The target is a nucleotidyltransferase domain-containing protein from Xanthomonadaceae. Its site is a largely acidic surface of helices, loops and strand residues, interrupted by nonpolar patches, and the binder is an antibody Fv. All structures and binding effects described here are computed rather than measured, and may be mistaken.

Target sequence: MNALNVLALPQVLMRLEQVRVSLEGARTYLFGSITTGRRPAGDLDVLVVCADDVDSDRARKIMSSVCADYPVHLMIMTFAEEAELEFIAGVNAIEVDGRNA

Starting design: VH: EVQLVESGGGLVQPGGSLRLSCAASEITISNKALRWVRQAPGKGLEWVSDIYREDNSMYADSVKGRFSISRDNSKNTMYLQMSDLRAEDTAVYYCARVGRLSPSGKDVWGQGTTVTVSS VL: DIQMTQSPASLSASVGDRVTISCQASQDIRDKLNWYQHKPGRAPKLLIFDASNLKTGVPSRFSGSGSGTHFTLTISSLQPEDIATYYCLQRYRIPWTFGGGTKVEIK

Predicted structure:
Amino acid sequence: MNALNVLALPQVLMRLEQVRVSLEGARTYLFGSITTGRRPAGDLDVLVVCADDVDSDRARKIMSSVCADYPVHLMIMTFAEEAELEFIAGVNAIEVDGRNA
Amino acid sequence: EVQLVESGGGLVQPGGSLRLSCAASEITISNKALRWVRQAPGKGLEWVSDIYREDNSMYADSVKGRFSISRDNSKNTMYLQMSDLRAEDTAVYYCARVGRLSPSGKDVWGQGTTVTVSS
Amino acid sequence: DIQMTQSPASLSASVGDRVTISCQASQDIRDKLNWYQHKPGRAPKLLIFDASNLKTGVPSRFSGSGSGTHFTLTISSLQPEDIATYYCLQRYRIPWTFGGGTKVEIK
Repeated sequence: MNALNVLALPQVLMRLEQVRVSLEGARTYLFGSITTGRRPAGDLDVLVVCADDVDSDRARKIMSSVCADYPVHLMIMTFAEEAELEFIAGVNAIEVDGRNA
Repeated sequence: EVQLVESGGGLVQPGGSLRLSCAASEITISNKALRWVRQAPGKGLEWVSDIYREDNSMYADSVKGRFSISRDNSKNTMYLQMSDLRAEDTAVYYCARVGRLSPSGKDVWGQGTTVTVSS
Repeated sequence: DIQMTQSPASLSASVGDRVTISCQASQDIRDKLNWYQHKPGRAPKLLIFDASNLKTGVPSRFSGSGSGTHFTLTISSLQPEDIATYYCLQRYRIPWTFGGGTKVEIK
């Protein structure tokens, strides 16, 4: 058992919940090995999707404390960029606040 | 060929309501981002509203609270429900696909439908 | 809101002329600016995205440049089919805002 992966996920989810209010209008997802049913072996992949680039800059600042405390690989994009890339569908991302991906 | 076709425009009195439709063909819109843009007579283009996946929507301040964007995936159609219409809402309304950020991504706009708000 | 100021509002040029259209943003928008062509009775058409990237199928006589607050659209050799109104759009901050347009005519 990778103890870091088992212990870190609940703590990261709690921190994501704590910052969610500050991430106004953004939507947050998990992807990568956590979404394939395999236990994570390294960084946890987190996607934050924002309304515009100003909100992306703000989200990066807010998430910097989460990334400093936990092994998180952070991706941030706008809704327009996600729509062009179809990223959420392509990686089977799961929304962390209970909304379907 | 991928197409978007607007309909539902017409003459309406101030304070009235109207629903515009944007029917898509040769593209499934369920996870695509779509947009309404309008052009008032003698004026430039103005962004109105976007809809993104899972029906996440955004509005210009000038229409917020009066207009509602939505889609029906079973009909492959986006809608703009307009309420409390005002003279300044008179325009040609275009629907378009959002997120054309690559050279090869298809840029798709409809031909427009005209809304006239007049007593 | 980010204000987008286009200049000139209209211009008249001969076939073969080099035409330059300017778009000024009220604040730094990085490269998040698109150029559209709009002909009467037709849908708008995206020419250039993110300041300088030409869409496939758009003639190579069209080019875009700039970053920050000042952007240009250039038509290196104006053709009769280029008669249209040209708009910039910023996609840096909601609400998305267009410039006022530049009407291009042939002399």

Binder residues carry H: for the heavy chain or L: for the light, and target residues have no prefix. Numbering is sequential along each chain, not by an antibody scheme.

In the starting model, H:Y52, H:N56 and H:M58 of CDR-H2 gather around F79, while CDR-H3 meets E81, E84 and E86. CDR-L3 runs along A51 to V54, and L:R30 of CDR-L1 pairs with D57. Each trial is made from, and compared with, the best design so far, called the baseline.

Trial 1 makes H:N56T, which is strongly disfavored by the calculation. The asparagine rests against F79, but the variant cannot be placed reliably on the target, so its contacts offer no explanation.

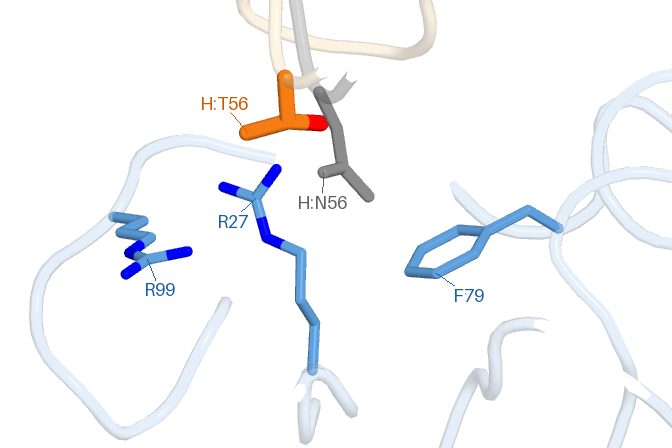
H:N56T is overlaid on the earlier pose near R27, F79 and R99, with the old side chain gray, the new one orange and target residues blue. Dashes in these pictures mark polar contacts in a single prediction; some don't hold up in repeat predictions, and the text doesn't count them.

Trial 2 introduces L:R93K, and predicted affinity rises. Both side chains are positive and both lie against V54 from CDR-L3, so the contacts do not account for the gain. The substitution enters the baseline.

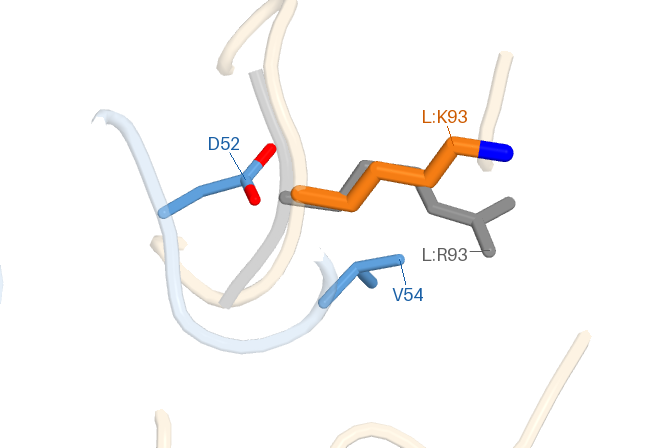
L:R93K is shown beside D52 and V54.

In trial 3, H:A33V+H:Y52D is predicted to impair binding severely. In the baseline, H:A33 of CDR-H1 only grazes A83, while H:Y52 covers F79 and A80; the variant has no dependable bound structure. Replacing an aromatic ring with a carboxylate beside nonpolar residues is plausibly costly, although the larger valine may also contribute.

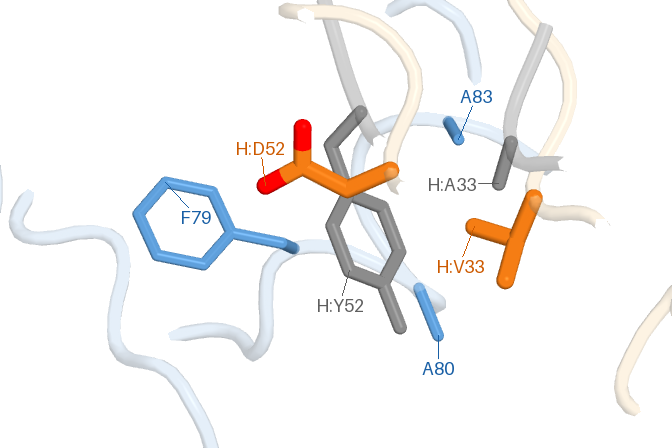
H:A33V+H:Y52D is shown with F79, A80 and A83.

Trial 4, H:M58F+H:L101T, is superior by the score and becomes the baseline. H:F58 takes over the methionine's packing against A51 and F79, where a rigid aromatic ring may fit better. In CDR-H3, H:T101 gives up the leucine's packing against E84 but keeps the backbone hydrogen bond to it. Elsewhere, H:N56 gains a hydrogen bond to R27. Neither substitution can be credited alone.

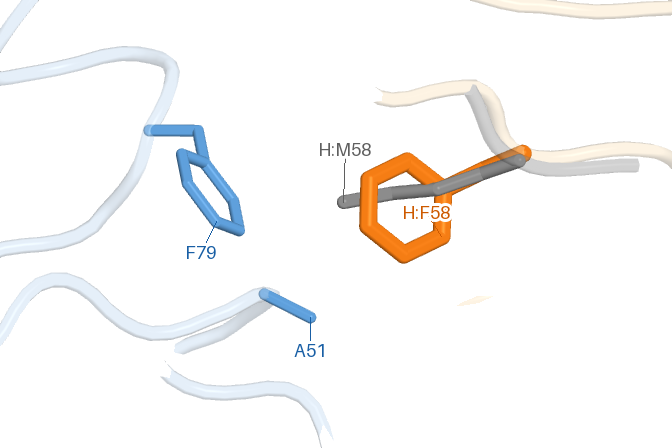
H:M58F appears next to A51 and F79.

With H:N31K+H:F58V in trial 5, predicted affinity falls. Position H:31 in CDR-H1 makes no lasting contact as either residue, whereas H:V58 loses the ring's contacts with A51 and F79. The packing of H:Y52 against A80 and the bond from H:N56 to R27 also disappear. Valine is probably too short for this patch, though its effect is not isolated.

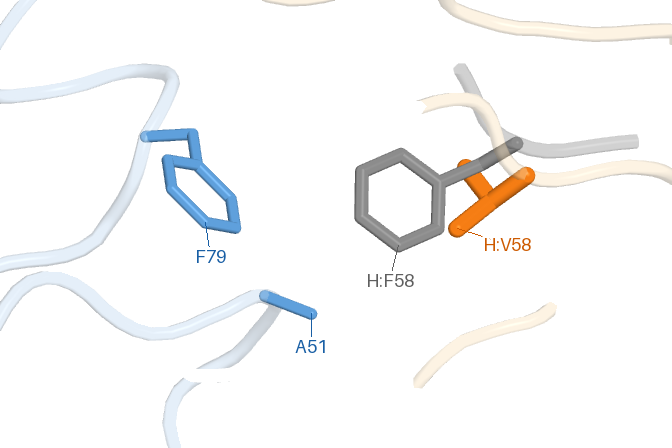
H:F58V is drawn with A51 and F79.

Trial 6, H:N56I, leaves predicted affinity essentially unchanged, and the baseline stands. Isoleucine stays against F79 and exchanges the hydrogen bond to R27 for packing against that residue. The added nonpolar contact may offset the lost polar one.

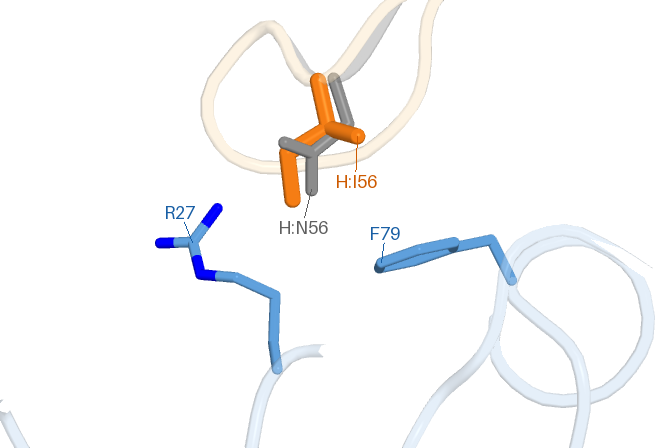
H:N56I is shown near R27 and F79.

Trial 7 combines L:R30S+L:I94S and is far inferior by the score. L:S30 loses the salt bridge to D57, and L:S94 keeps the backbone hydrogen bond to D52 but no longer lies against A51. The binder shifts on the target, and a salt bridge from L:K32 to D53 breaks. Lost charge pairing and lost packing could both contribute.

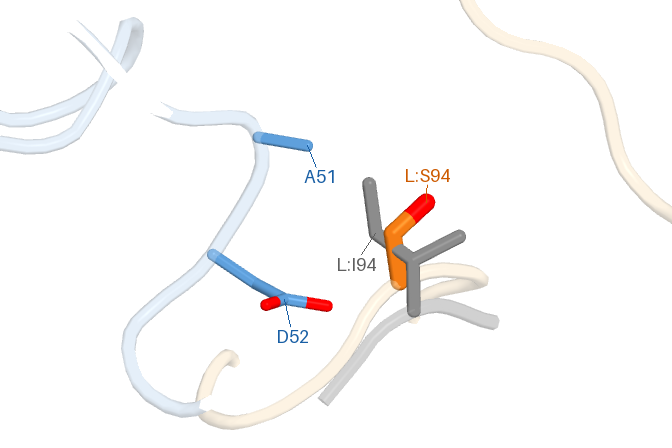
L:I94S appears beside A51 and D52.

In trial 8, L:I94R is disfavored by the calculation. Arginine retains the contact with A51 and the backbone bond to D52, and L:Y92 gains a hydrogen bond to D57, so the contacts do not explain the decline. A compact hydrophobic side chain may suit A51 better than a long charged one, despite the nearby acids.

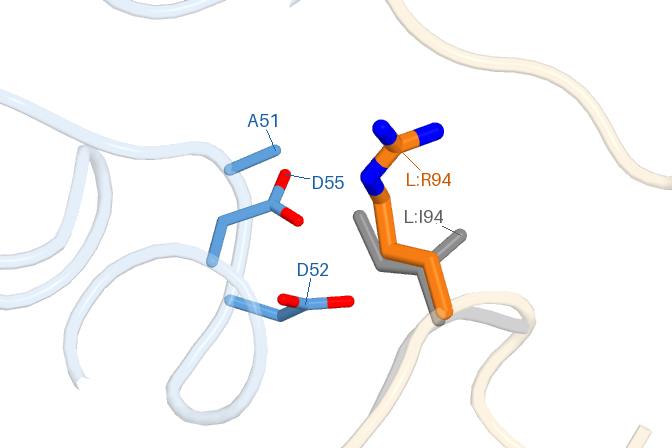
L:I94R is shown with A51, D52 and D55.

Trial 9, H:N56T+H:G99P, is predicted to improve binding, and both substitutions are carried forward. H:T56 preserves the hydrogen bond to R27 and the packing against F79. H:P99 loses the glycine's marginal contact with E84, but neighboring H:R100 now settles against that glutamate. Proline may stiffen CDR-H3 in a useful shape. Since H:N56T was strongly disfavored in trial 1, its effect appears to depend on the proline, the earlier substitutions or both.

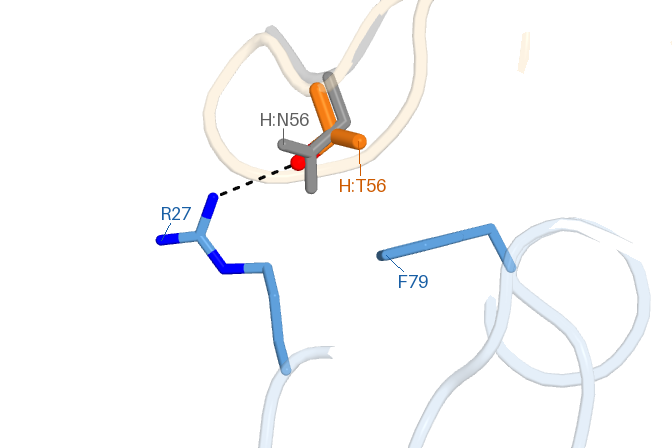
H:N56T is drawn beside R27 and F79.

Trial 10 makes H:R53L in CDR-H2, and predicted affinity falls. Leucine still contacts I88, but adjacent H:E54 loses its salt bridge to R27, along with a presumably unfavorable approach to E95. Arginine may help position this loop, and its charge probably suits the acidic surroundings.

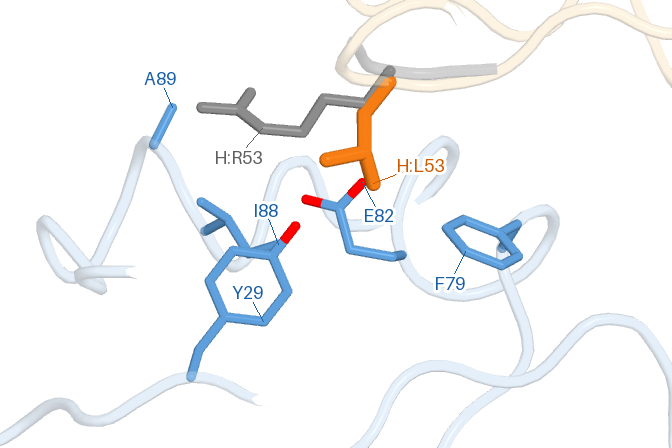
H:R53L is shown among Y29, F79, E82, I88 and A89.

In trial 11, H:T101D+L:R30F is heavily disfavored by the calculation. In this baseline H:T101 hydrogen-bonds to E84 through both backbone and side chain, whereas aspartate hardly reaches it, consistent with repulsion between carboxylates. L:F30 loses the pairing with D57, and the bridge from L:K32 to D53 breaks as in trial 7. The pattern suggests that L:R30 supports the light chain's charge pairing, but neither trial changes it alone.

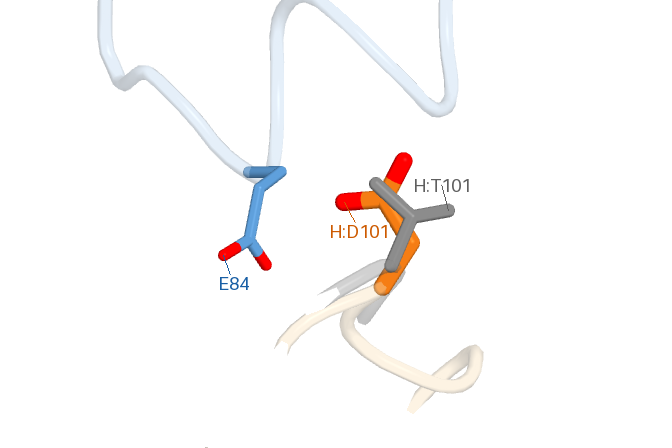
H:T101D appears with E84.

Trial 12, H:N31M, is about level by the score and is not retained. The asparagine only brushes A83 and methionine makes no persistent contact, as expected for a position at the edge of the interface.

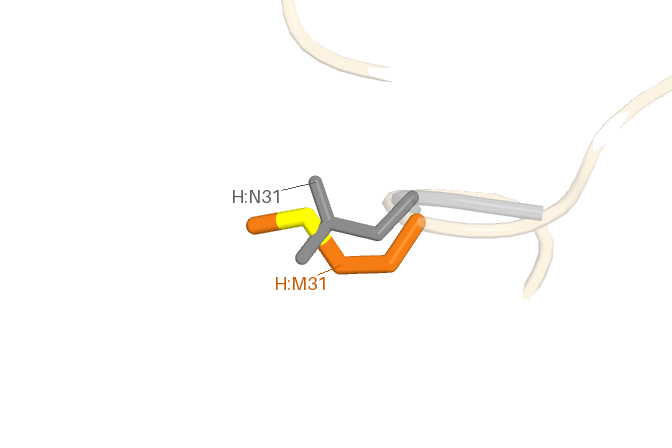
H:N31M is shown with no target residue near enough to draw.

Trial 13 makes the reversion L:K93R, with no appreciable change in predicted binding, so lysine stays. Either residue lies against V54. The advantage seen in trial 2 therefore does not appear to be a general preference for lysine.

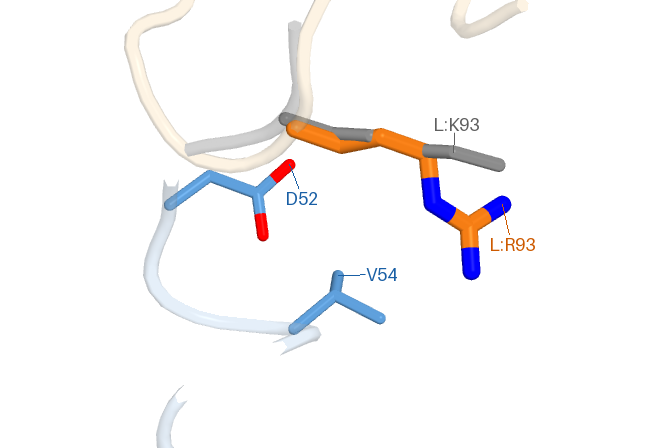
L:K93R is drawn near D52 and V54.

In trial 14, H:R100M+L:Y92H is neither favored nor disfavored by the calculation, and the baseline is kept. Methionine rests against E84 as arginine does, suggesting that charge is not essential at H:100. L:H92 keeps the backbone pairing and packing with D53, adds a hydrogen bond to it and loses contact with V54. H:E54 also gains a hydrogen bond to Y29, and these gains and losses may cancel.

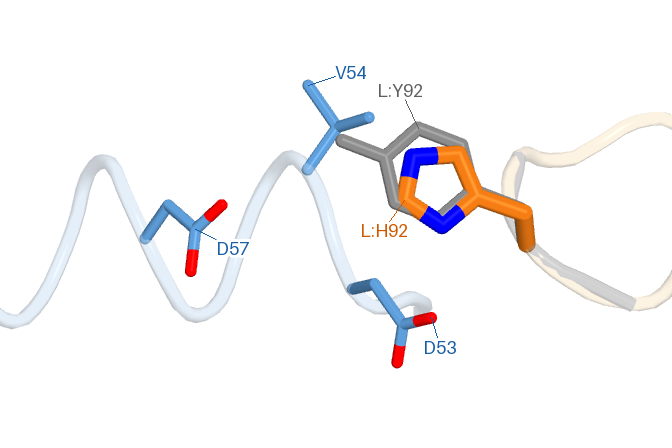
L:Y92H is shown with D53, V54 and D57.

Trial 15, H:T101L+H:S104D, is predicted to impair binding. Leucine keeps the backbone bond to E84 and reaches E81, but cannot supply threonine's side-chain hydrogen bond. Position H:104 in CDR-H3 has no stable contact before or after, although added negative charge could be unfavorable near this acidic site. The two effects cannot be separated.

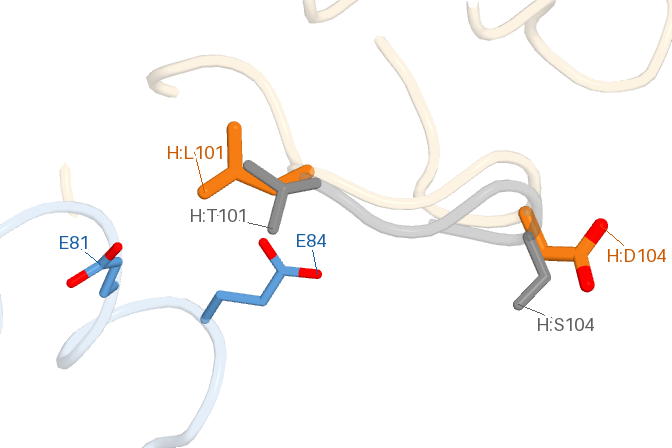
H:T101L+H:S104D appears with E81 and E84.

The best design overall is that of trial 9, which carries H:N56T+H:M58F+H:G99P+H:L101T+L:R93K. It is far superior to the starting design by the score, and its interface is predicted with confidence.

Final design: VH: EVQLVESGGGLVQPGGSLRLSCAASEITISNKALRWVRQAPGKGLEWVSDIYREDTSFYADSVKGRFSISRDNSKNTMYLQMSDLRAEDTAVYYCARVPRTSPSGKDVWGQGTTVTVSS VL: DIQMTQSPASLSASVGDRVTISCQASQDIRDKLNWYQHKPGRAPKLLIFDASNLKTGVPSRFSGSGSGTHFTLTISSLQPEDIATYYCLQRYKIPWTFGGGTKVEIK

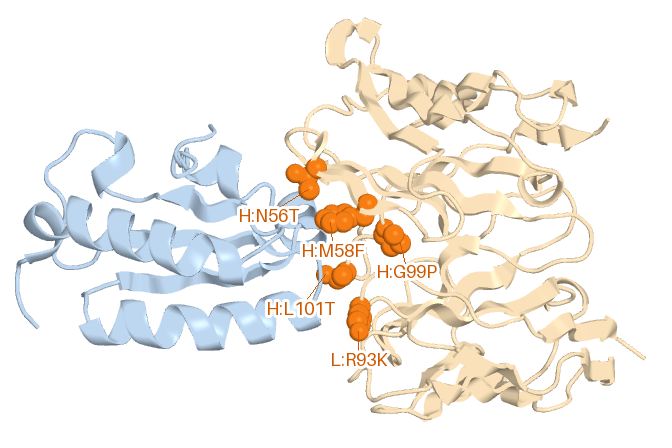
The final complex is shown with the target pale blue, the binder pale orange and the side chains that differ from the start as orange spheres.

For this target, the predictions favor large nonpolar side chains around F79, with aromatic H:Y52 also covering A80 and H:F58 also covering A51. They favor a hydrophobic residue at L:94 against A51, alongside the backbone hydrogen bonds from CDR-L3 to D52 and D53. Around this packing, the preferred design meets the acidic surface with positive charge: L:R30 pairs with D57, L:K32 with D53 and H:K32 with E86, though the lysines were never varied. Arginine is preferred to leucine at H:53. At E84, the favored arrangement is a small hydroxyl side chain at H:101 with proline at H:99, each introduced only in combination.

Positions H:31, H:100, L:92 and L:93 appear more tolerant, while H:56 accepts polar or branched side chains depending on context. The predictions disfavor variants that shrink the side chains facing A51 and F79, put a charge at L:94, remove the arginine at L:30, or introduce aspartate at H:52, H:101 or H:104 near an already acidic surface.